Nanobody mutants against a DUF1330 domain-containing protein

A glutamate beside a proline on one helix is the landmark of this site on the target, a DUF1330 domain-containing protein. All structures and binding changes described here are computational predictions, not laboratory observations.

Target sequence: MCYNSEQCSSPSADQFPGKEETDMSAYLITDVEITDESLYAQFREQVTPVIESHGGRFVARGGEIEVNEGAWAPKRIAIMEFDSMERIRSFLASPEFKALNDIRTRSSNINIVLVDGV

Starting nanobody: EVQLVESGGGLVQPGRSLTLSCAASGFTVRNYFMGWYRQAPGKQRELVAAIIRYGTYYADSVKGRFTISRDNAKNSIYLQMNSLRPEDTALYYCALRDLRGYTYDPNEASYWGQGTQVTVSS

Folding the sequences together gives this model.
């Protein structure tokens, strides 16, 4: 969502110059098996603003999956983009995220990977 | 207008208990991340306990001794502090953290109370 002025999505502001080598993005990727739908929905509602407050932006969140090749059978994939690995680590270590650990682990089995972008 | 008013601080002997209260107005406590922070002289403010709609957090130094709770009818949060130690001596703050649009800083909150002093001394 645009936080500032009415022209935050202007093409001139988004000349797509690419990131400078020192401004690489990083990605938090999850593969989630939901074991309690109602409880997971509560977790999702609460964790979303925590992710966003740490600068996380959803690139994908539970969209339809097509397995093209291989034995990996992901259940529900989310991909979140952050400005750096340090921002991801800050989110994962945050009291806000830790406050949600119990509801998260009671509602799902999750695999989490952090990856530097280019 | 958001207001947070702490009470319940005081001077106590080691091993005793205190309950801190934070009465909130201008928002509904159930809907926000709320926390108790403390600041000892010469030290940085630290989060000791927090509560959100579906969870709680405790710093390692207080886990098992402190319990945060919420009373939605009184729009208040509480900190039950048991087995108090001299190192728990600090000014205790109630705080509200509105996470929407926030750049993360673990020591910042959107609103702070005035603080209530807890002193644990023989």
């Amino acid at each position: 969502m645009c936080y500032n002025s009415e022209q935050c999505s202007s093409p001139s502001a988004d000349q797509f110059p690419g990131k400078e080598e020192t401004d690489m993005s990083a990605y938090l990727i999850t593969d989630v098996e939901i074991t309690d739908e109602s409880l997971y929905a509560q977790f999702r509602e609460q964790v979303t603003p925590v992710i966003e407050s740490h600068g996380g932006r959803f690139v994908a969140r539970g969209g339809e999956i097509e397995v093209n090749e291989g034995a990996w059978a992901p259940k529900r994939i989310a991909i979140m983009e952050f400005d750096s690995m340090e921002r991801i680590r800050s989110f994962l270590a945050s009291p806000e995220f830790k406050a949600l650990n119990d509801i998260r682990t009671r509602s799902s089995n999750i695999n989490i990977v952090l990856v530097d972008g280019v | 207008e958001v207001q947070l008013v702490e009470s319940g601080g005081g001077l106590v002997q080691p091993g005793r208990s205190l309950t801190l209260s934070c009465a909130a107005s201008g928002f509904t406590v159930r809907n926000y991340f709320m926390g108790w922070y403390r600041q000892a002289p010469g030290k940085q403010r630290e989060l000791v306990a927090a509560i959100i709609r579906y969870g709680t957090y405790y710093a390692d130094s207080v886990k098992g001794r402190f319990t945060i709770s919420r009373d939605n009818a009184k729009n208040s949060i509480y900190l039950q502090m048991n087995s108090l130690r001299p190192e728990d001596t600090a000014l205790y703050y109630c705080a509200l953290r509105d996470l929407r649009g926030y750049t993360y800083d673990p020591n910042e909150a959107s609103y702070w109370g005035q603080g209530t002093q807890v002193t644990v001394s023989s």

Residues are numbered sequentially along each chain, not by an antibody scheme. Initially, the landmark Glu96 forms a salt bridge with the binder's Arg97, while binder Phe33, Leu47 and Tyr57 surround target Pro95. The binder's CDR2 loop also meets target Glu45 and Gln46, and CDR3 covers target Ser53 and His54. Each mutant is compared with the parent sequence, the best design so far.

1. What does Gly55→Ser/Tyr57→Phe do to the nanobody? It is predicted to bind worse. Binder Gly55 originally grazes target Ala99, and Tyr57 rests on target Pro95, Lys98 and Ala99. The mutant cannot be placed reliably, and neither mutation can be blamed separately.

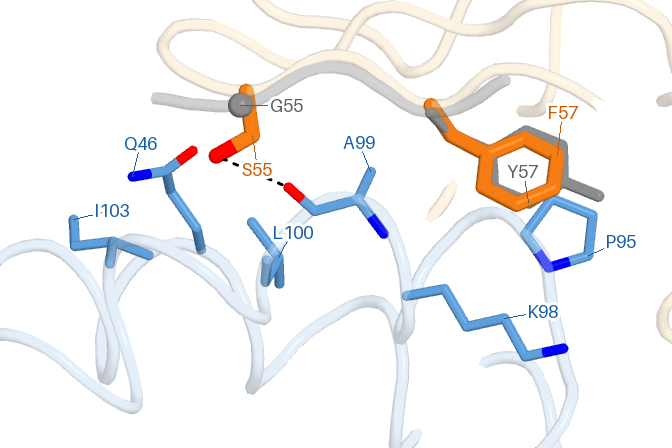
Gly55→Ser/Tyr57→Phe near target Pro95, Lys98 and Ala99, with old side chains gray, new ones orange and target residues blue. Throughout, dashed lines are the polar contacts of just the one model drawn; the text goes by what most predictions agree on, which may be fewer bonds.

2. How does Arg97→Lys/Tyr102→Ile fare? Predicted binding is far better, and this becomes the parent sequence. Lys97 keeps the salt bridge to target Glu96 and also packs against it. Ile102 takes over the contact with target Ser53, whose backbone gains a hydrogen bond to that of binder Thr103. CDR3 may sit more snugly, though neither mutation can claim the credit alone.

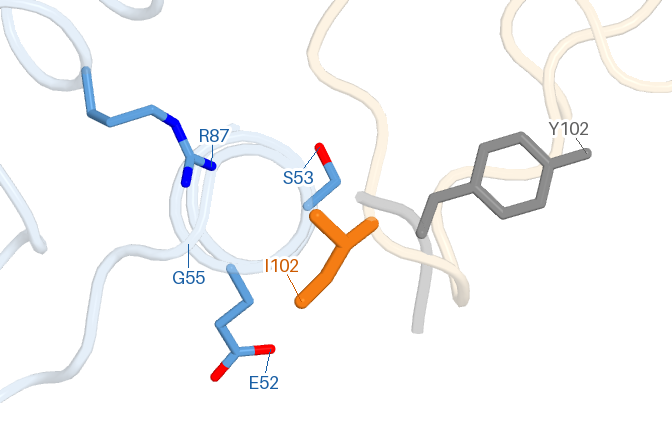
Tyr102→Ile beside target Glu52, Ser53 and Gly55.

3. What follows from Phe33→His in CDR1? The mutant is expected to bind far worse. Phe33 lies against target Pro95 and Glu96, whereas histidine yields no trustworthy arrangement. A smaller, more polar ring probably suits the proline's hydrocarbon surface poorly.

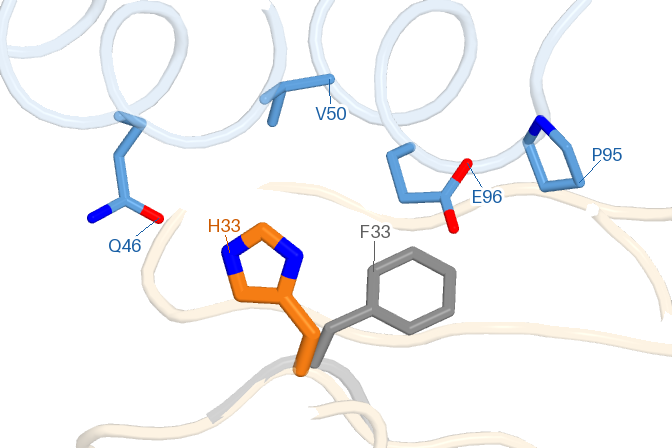
Phe33→His, laid onto the parent's pose, near target Pro95 and Glu96.

4. What happens with Arg53→Ser in CDR2? Modelled binding is worse. Arg53 makes a backbone hydrogen bond to target Gln46, which the serine only brushes. The arginine side chain may help position the loop for that bond.

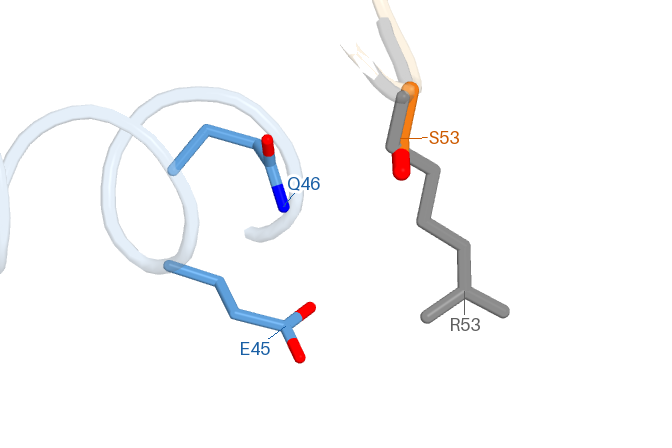
Arg53→Ser with target Glu45 and Gln46.

5. How does Tyr57→Glu compare? It is predicted to bind worse. Glutamate still meets target Pro95, Lys98 and Ala99, but backbone hydrogen bonds from binder Arg53 to target Gln46 and binder Thr56 to target Ala99 disappear. Gains elsewhere, including binder Leu99 against target Pro49 and Val50, apparently fail to compensate.

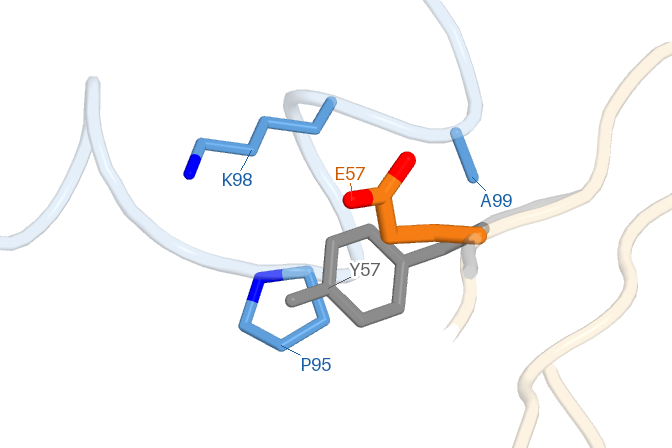
Tyr57→Glu with target Pro95, Lys98 and Ala99.

6. And the uncharged Tyr57→Met? Computed binding is again worse. Methionine touches the same target residues as tyrosine, so the contacts do not explain the loss. A flat, rigid ring may cover this patch more effectively than a flexible chain.

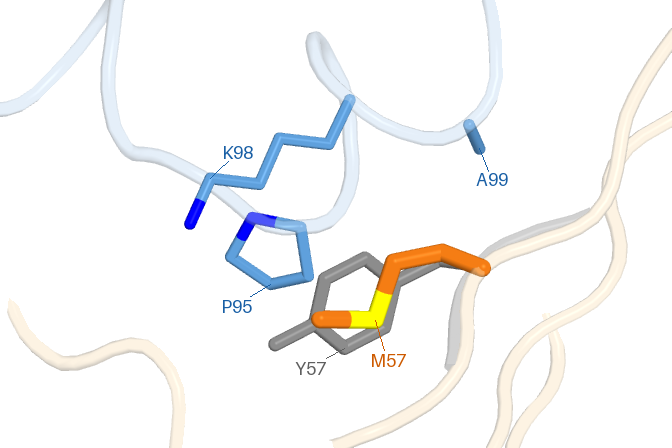
Tyr57→Met beside target Pro95, Lys98 and Ala99.

7. What is the effect of Gly55→Asn? The prediction is far worse binding. Binder Gly55 only skims target Ala99, yet the mutant has no dependable bound structure, as in the pair containing serine here. The loop may need glycine's small size or unusual backbone freedom.

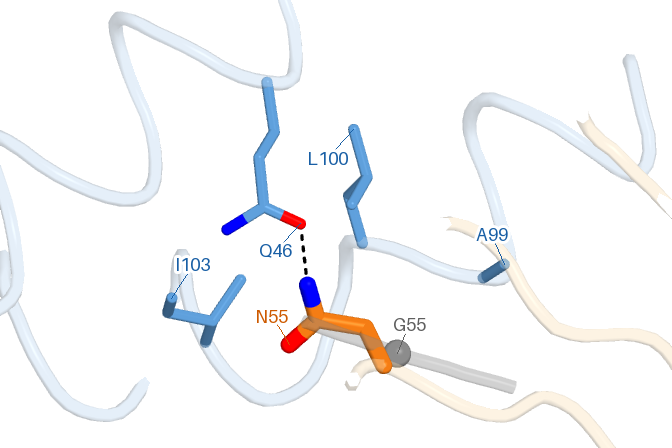
Gly55→Asn near target Ala99, Leu100 and Ile103.

8. Where does Tyr54→Val lead? This mutant is predicted to bind better and becomes the parent sequence. Valine retains the packing against target Gln46 and Ile103 but no longer reaches Gln42. Binder Arg53 trades its hydrogen bond to Gln46 for packing, and Ile52 loses contact with that residue. A compact side chain seems to fit more comfortably here.

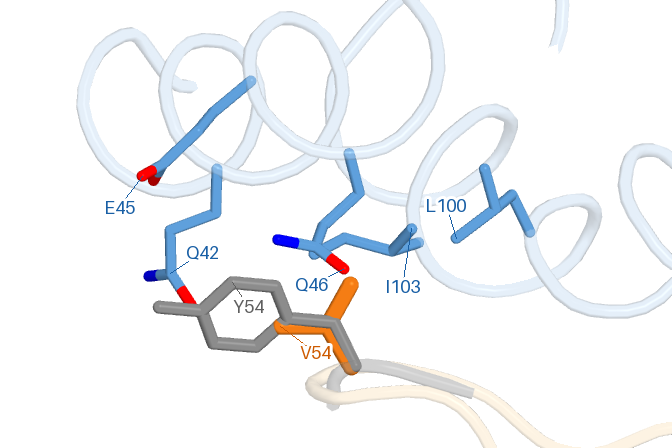
Tyr54→Val among target Gln42, Gln46 and Ile103.

9. What about Arg53→Leu? Binding is computed to be far worse. Both side chains lie against target Gln46, leaving the drop unexplained by contacts. Like serine, leucine removes a positive charge near target Glu45, which may matter.

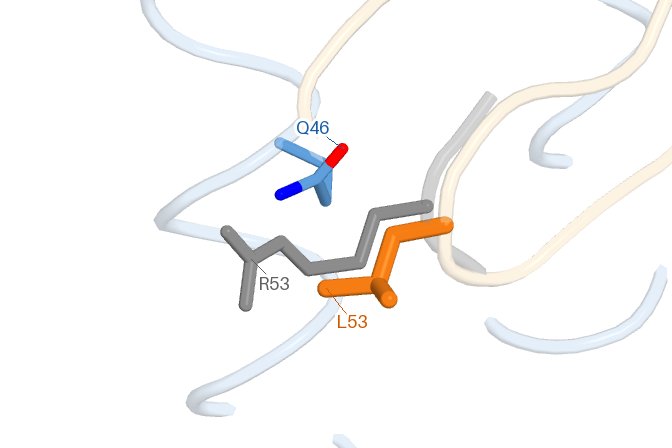
Arg53→Leu beside target Gln46.

10. What does the added carbon of Val54→Ile do? It makes predicted binding worse. Isoleucine keeps target Gln46 and Ile103 and adds Gln42 and Leu100, while binder Tyr104 gains a hydrogen bond to target Arg87. More contacts need not mean a better fit: isoleucine, like tyrosine, may crowd this spot.

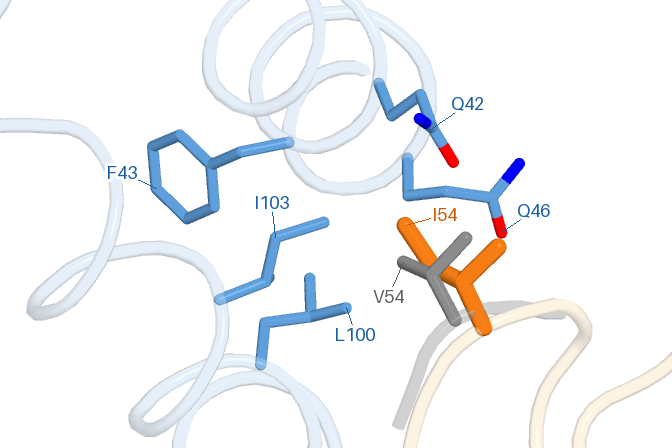
Val54→Ile among target Gln42, Gln46, Leu100 and Ile103.

11. How does Phe33→Leu/Lys97→Gly turn out? The pair is expected to bind far worse. It removes both the ring on target Pro95 and the salt bridge to Glu96, and no reliable complex emerges. Each mutation's share of the loss is unknown.

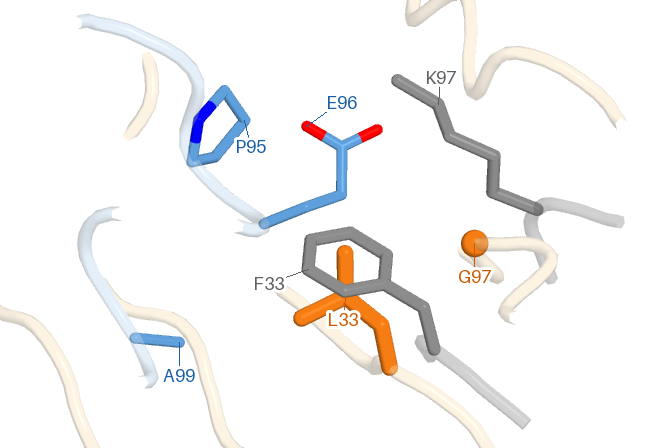
Phe33→Leu/Lys97→Gly near target Pro95, Glu96 and Ala99.

12. Does the isomer swap Ile102→Leu matter? Yes, modelled binding is worse. Isoleucine packs against target Ser53, while leucine hardly reaches it. With size unchanged, the position of the branch is the likely cause.

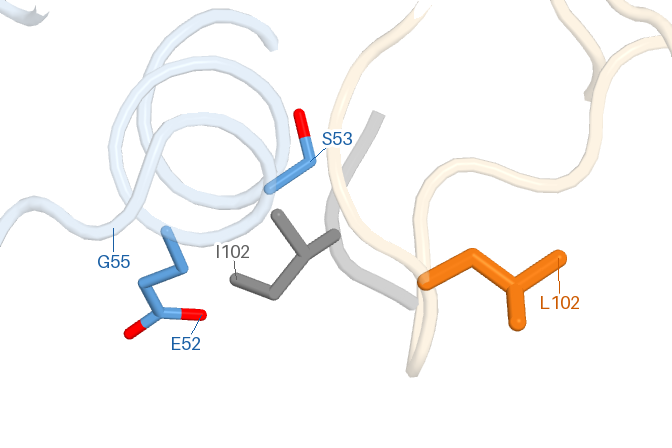
Ile102→Leu with target Glu52, Ser53 and Gly55.

13. What comes of Gly101→Lys? It is predicted to bind better and is carried into the parent sequence. Like glycine, lysine scarcely meets target Ser53, so the benefit is probably indirect. Binder Arg53 gains a salt bridge to target Glu45 and a backbone hydrogen bond to Gln46, and binder Ile102 reaches target Gly55, although binder Pro106 leaves target Pro95.

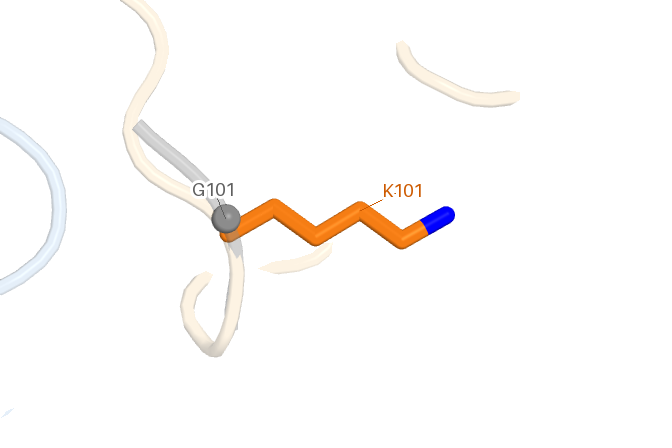
Gly101→Lys, with no target residue near enough to draw.

14. How does Val54→Thr/Thr103→Tyr compare? Predicted binding is about the same, so the parent sequence stays. Thr54 adds hydrogen bonds to target Gln46, and Tyr103 keeps the backbone link to target Ser53 while adding one to Arg87. Losses may offset these, including binder Arg53's bond to Gln46 and Lys97's packing on target Glu96.

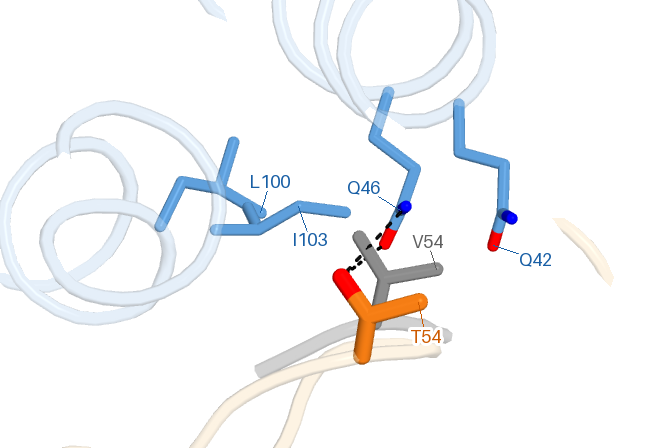
Val54→Thr near target Gln46 and Ile103.

15. What does Ile102→Gly change? The mutant is computed to bind far worse. Packing against target Ser53 and Gly55 all but vanishes, and binder Thr103 loses its backbone bond to Ser53. Despite some new contacts elsewhere, this suggests that isoleucine braces CDR3 against the end of the helix.

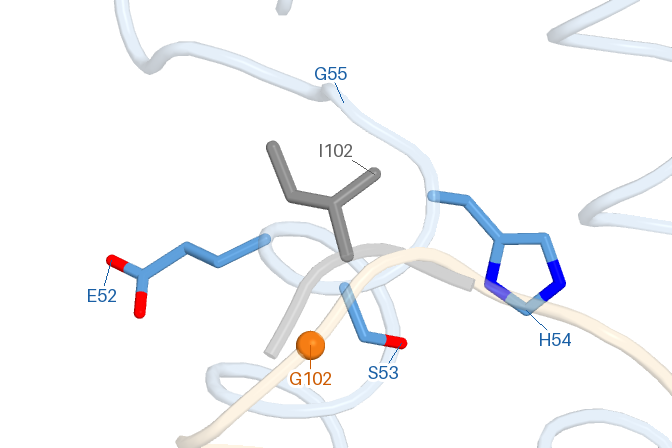
Ile102→Gly beside target Ser53, His54 and Gly55.

16. What results from Lys97→Arg/Tyr104→Phe? The model predicts worse binding. Arginine keeps the contacts with target Glu96 and adds hydrogen bonds to target Ser53, while phenylalanine, like tyrosine, rests on target His54 and Arg87. These contacts neither explain the decline nor single out a mutation.

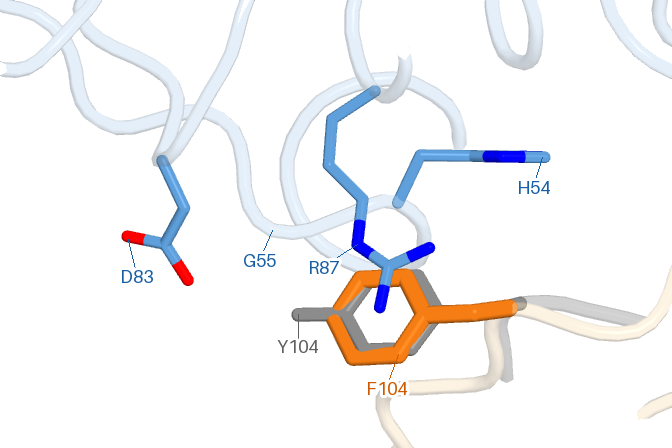
Tyr104→Phe near target His54, Asp83 and Arg87.

The best design in the series is mutant 13, carrying Tyr54→Val/Arg97→Lys/Gly101→Lys/Tyr102→Ile. It is predicted to bind far better than the start, with an interface modelled at moderate confidence.

Final sequence: EVQLVESGGGLVQPGRSLTLSCAASGFTVRNYFMGWYRQAPGKQRELVAAIIRVGTYYADSVKGRFTISRDNAKNSIYLQMNSLRPEDTALYYCALKDLRKITYDPNEASYWGQGTQVTVSS

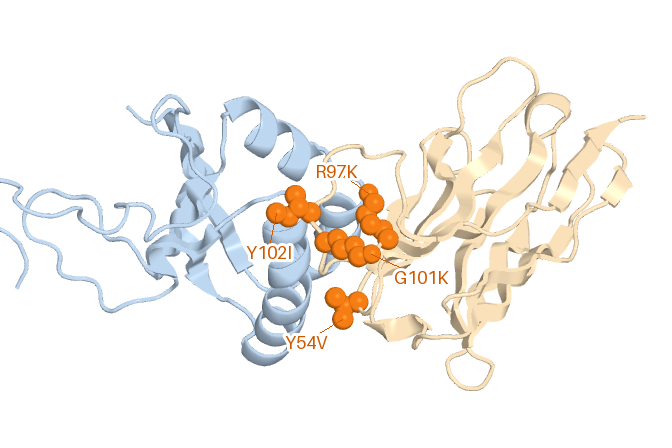
The final complex, with the target pale blue, the binder pale orange and side chains that differ from the start as orange spheres.

Against target Pro95, Glu96, Lys98 and Ala99, the predictions favor the binder's aromatic Phe33 and Tyr57, plus a positive charge at 97. Lysine looks preferable there, though it is never tested alone. Near target Glu45, Gln46 and Ile103, they favor binder Arg53, a compact residue such as valine at 54, and glycine at 55. Around target Ser53 and His54, they favor binder Ile102, a backbone hydrogen bond from 103, and the retained Tyr104, with Lys101 apparently helping indirectly.

In the binder, the predictions argue against replacing the rings at 33 and 57, removing the charge at 53, enlarging the residue at 54 or 55, and reshaping or deleting the side chain at 102.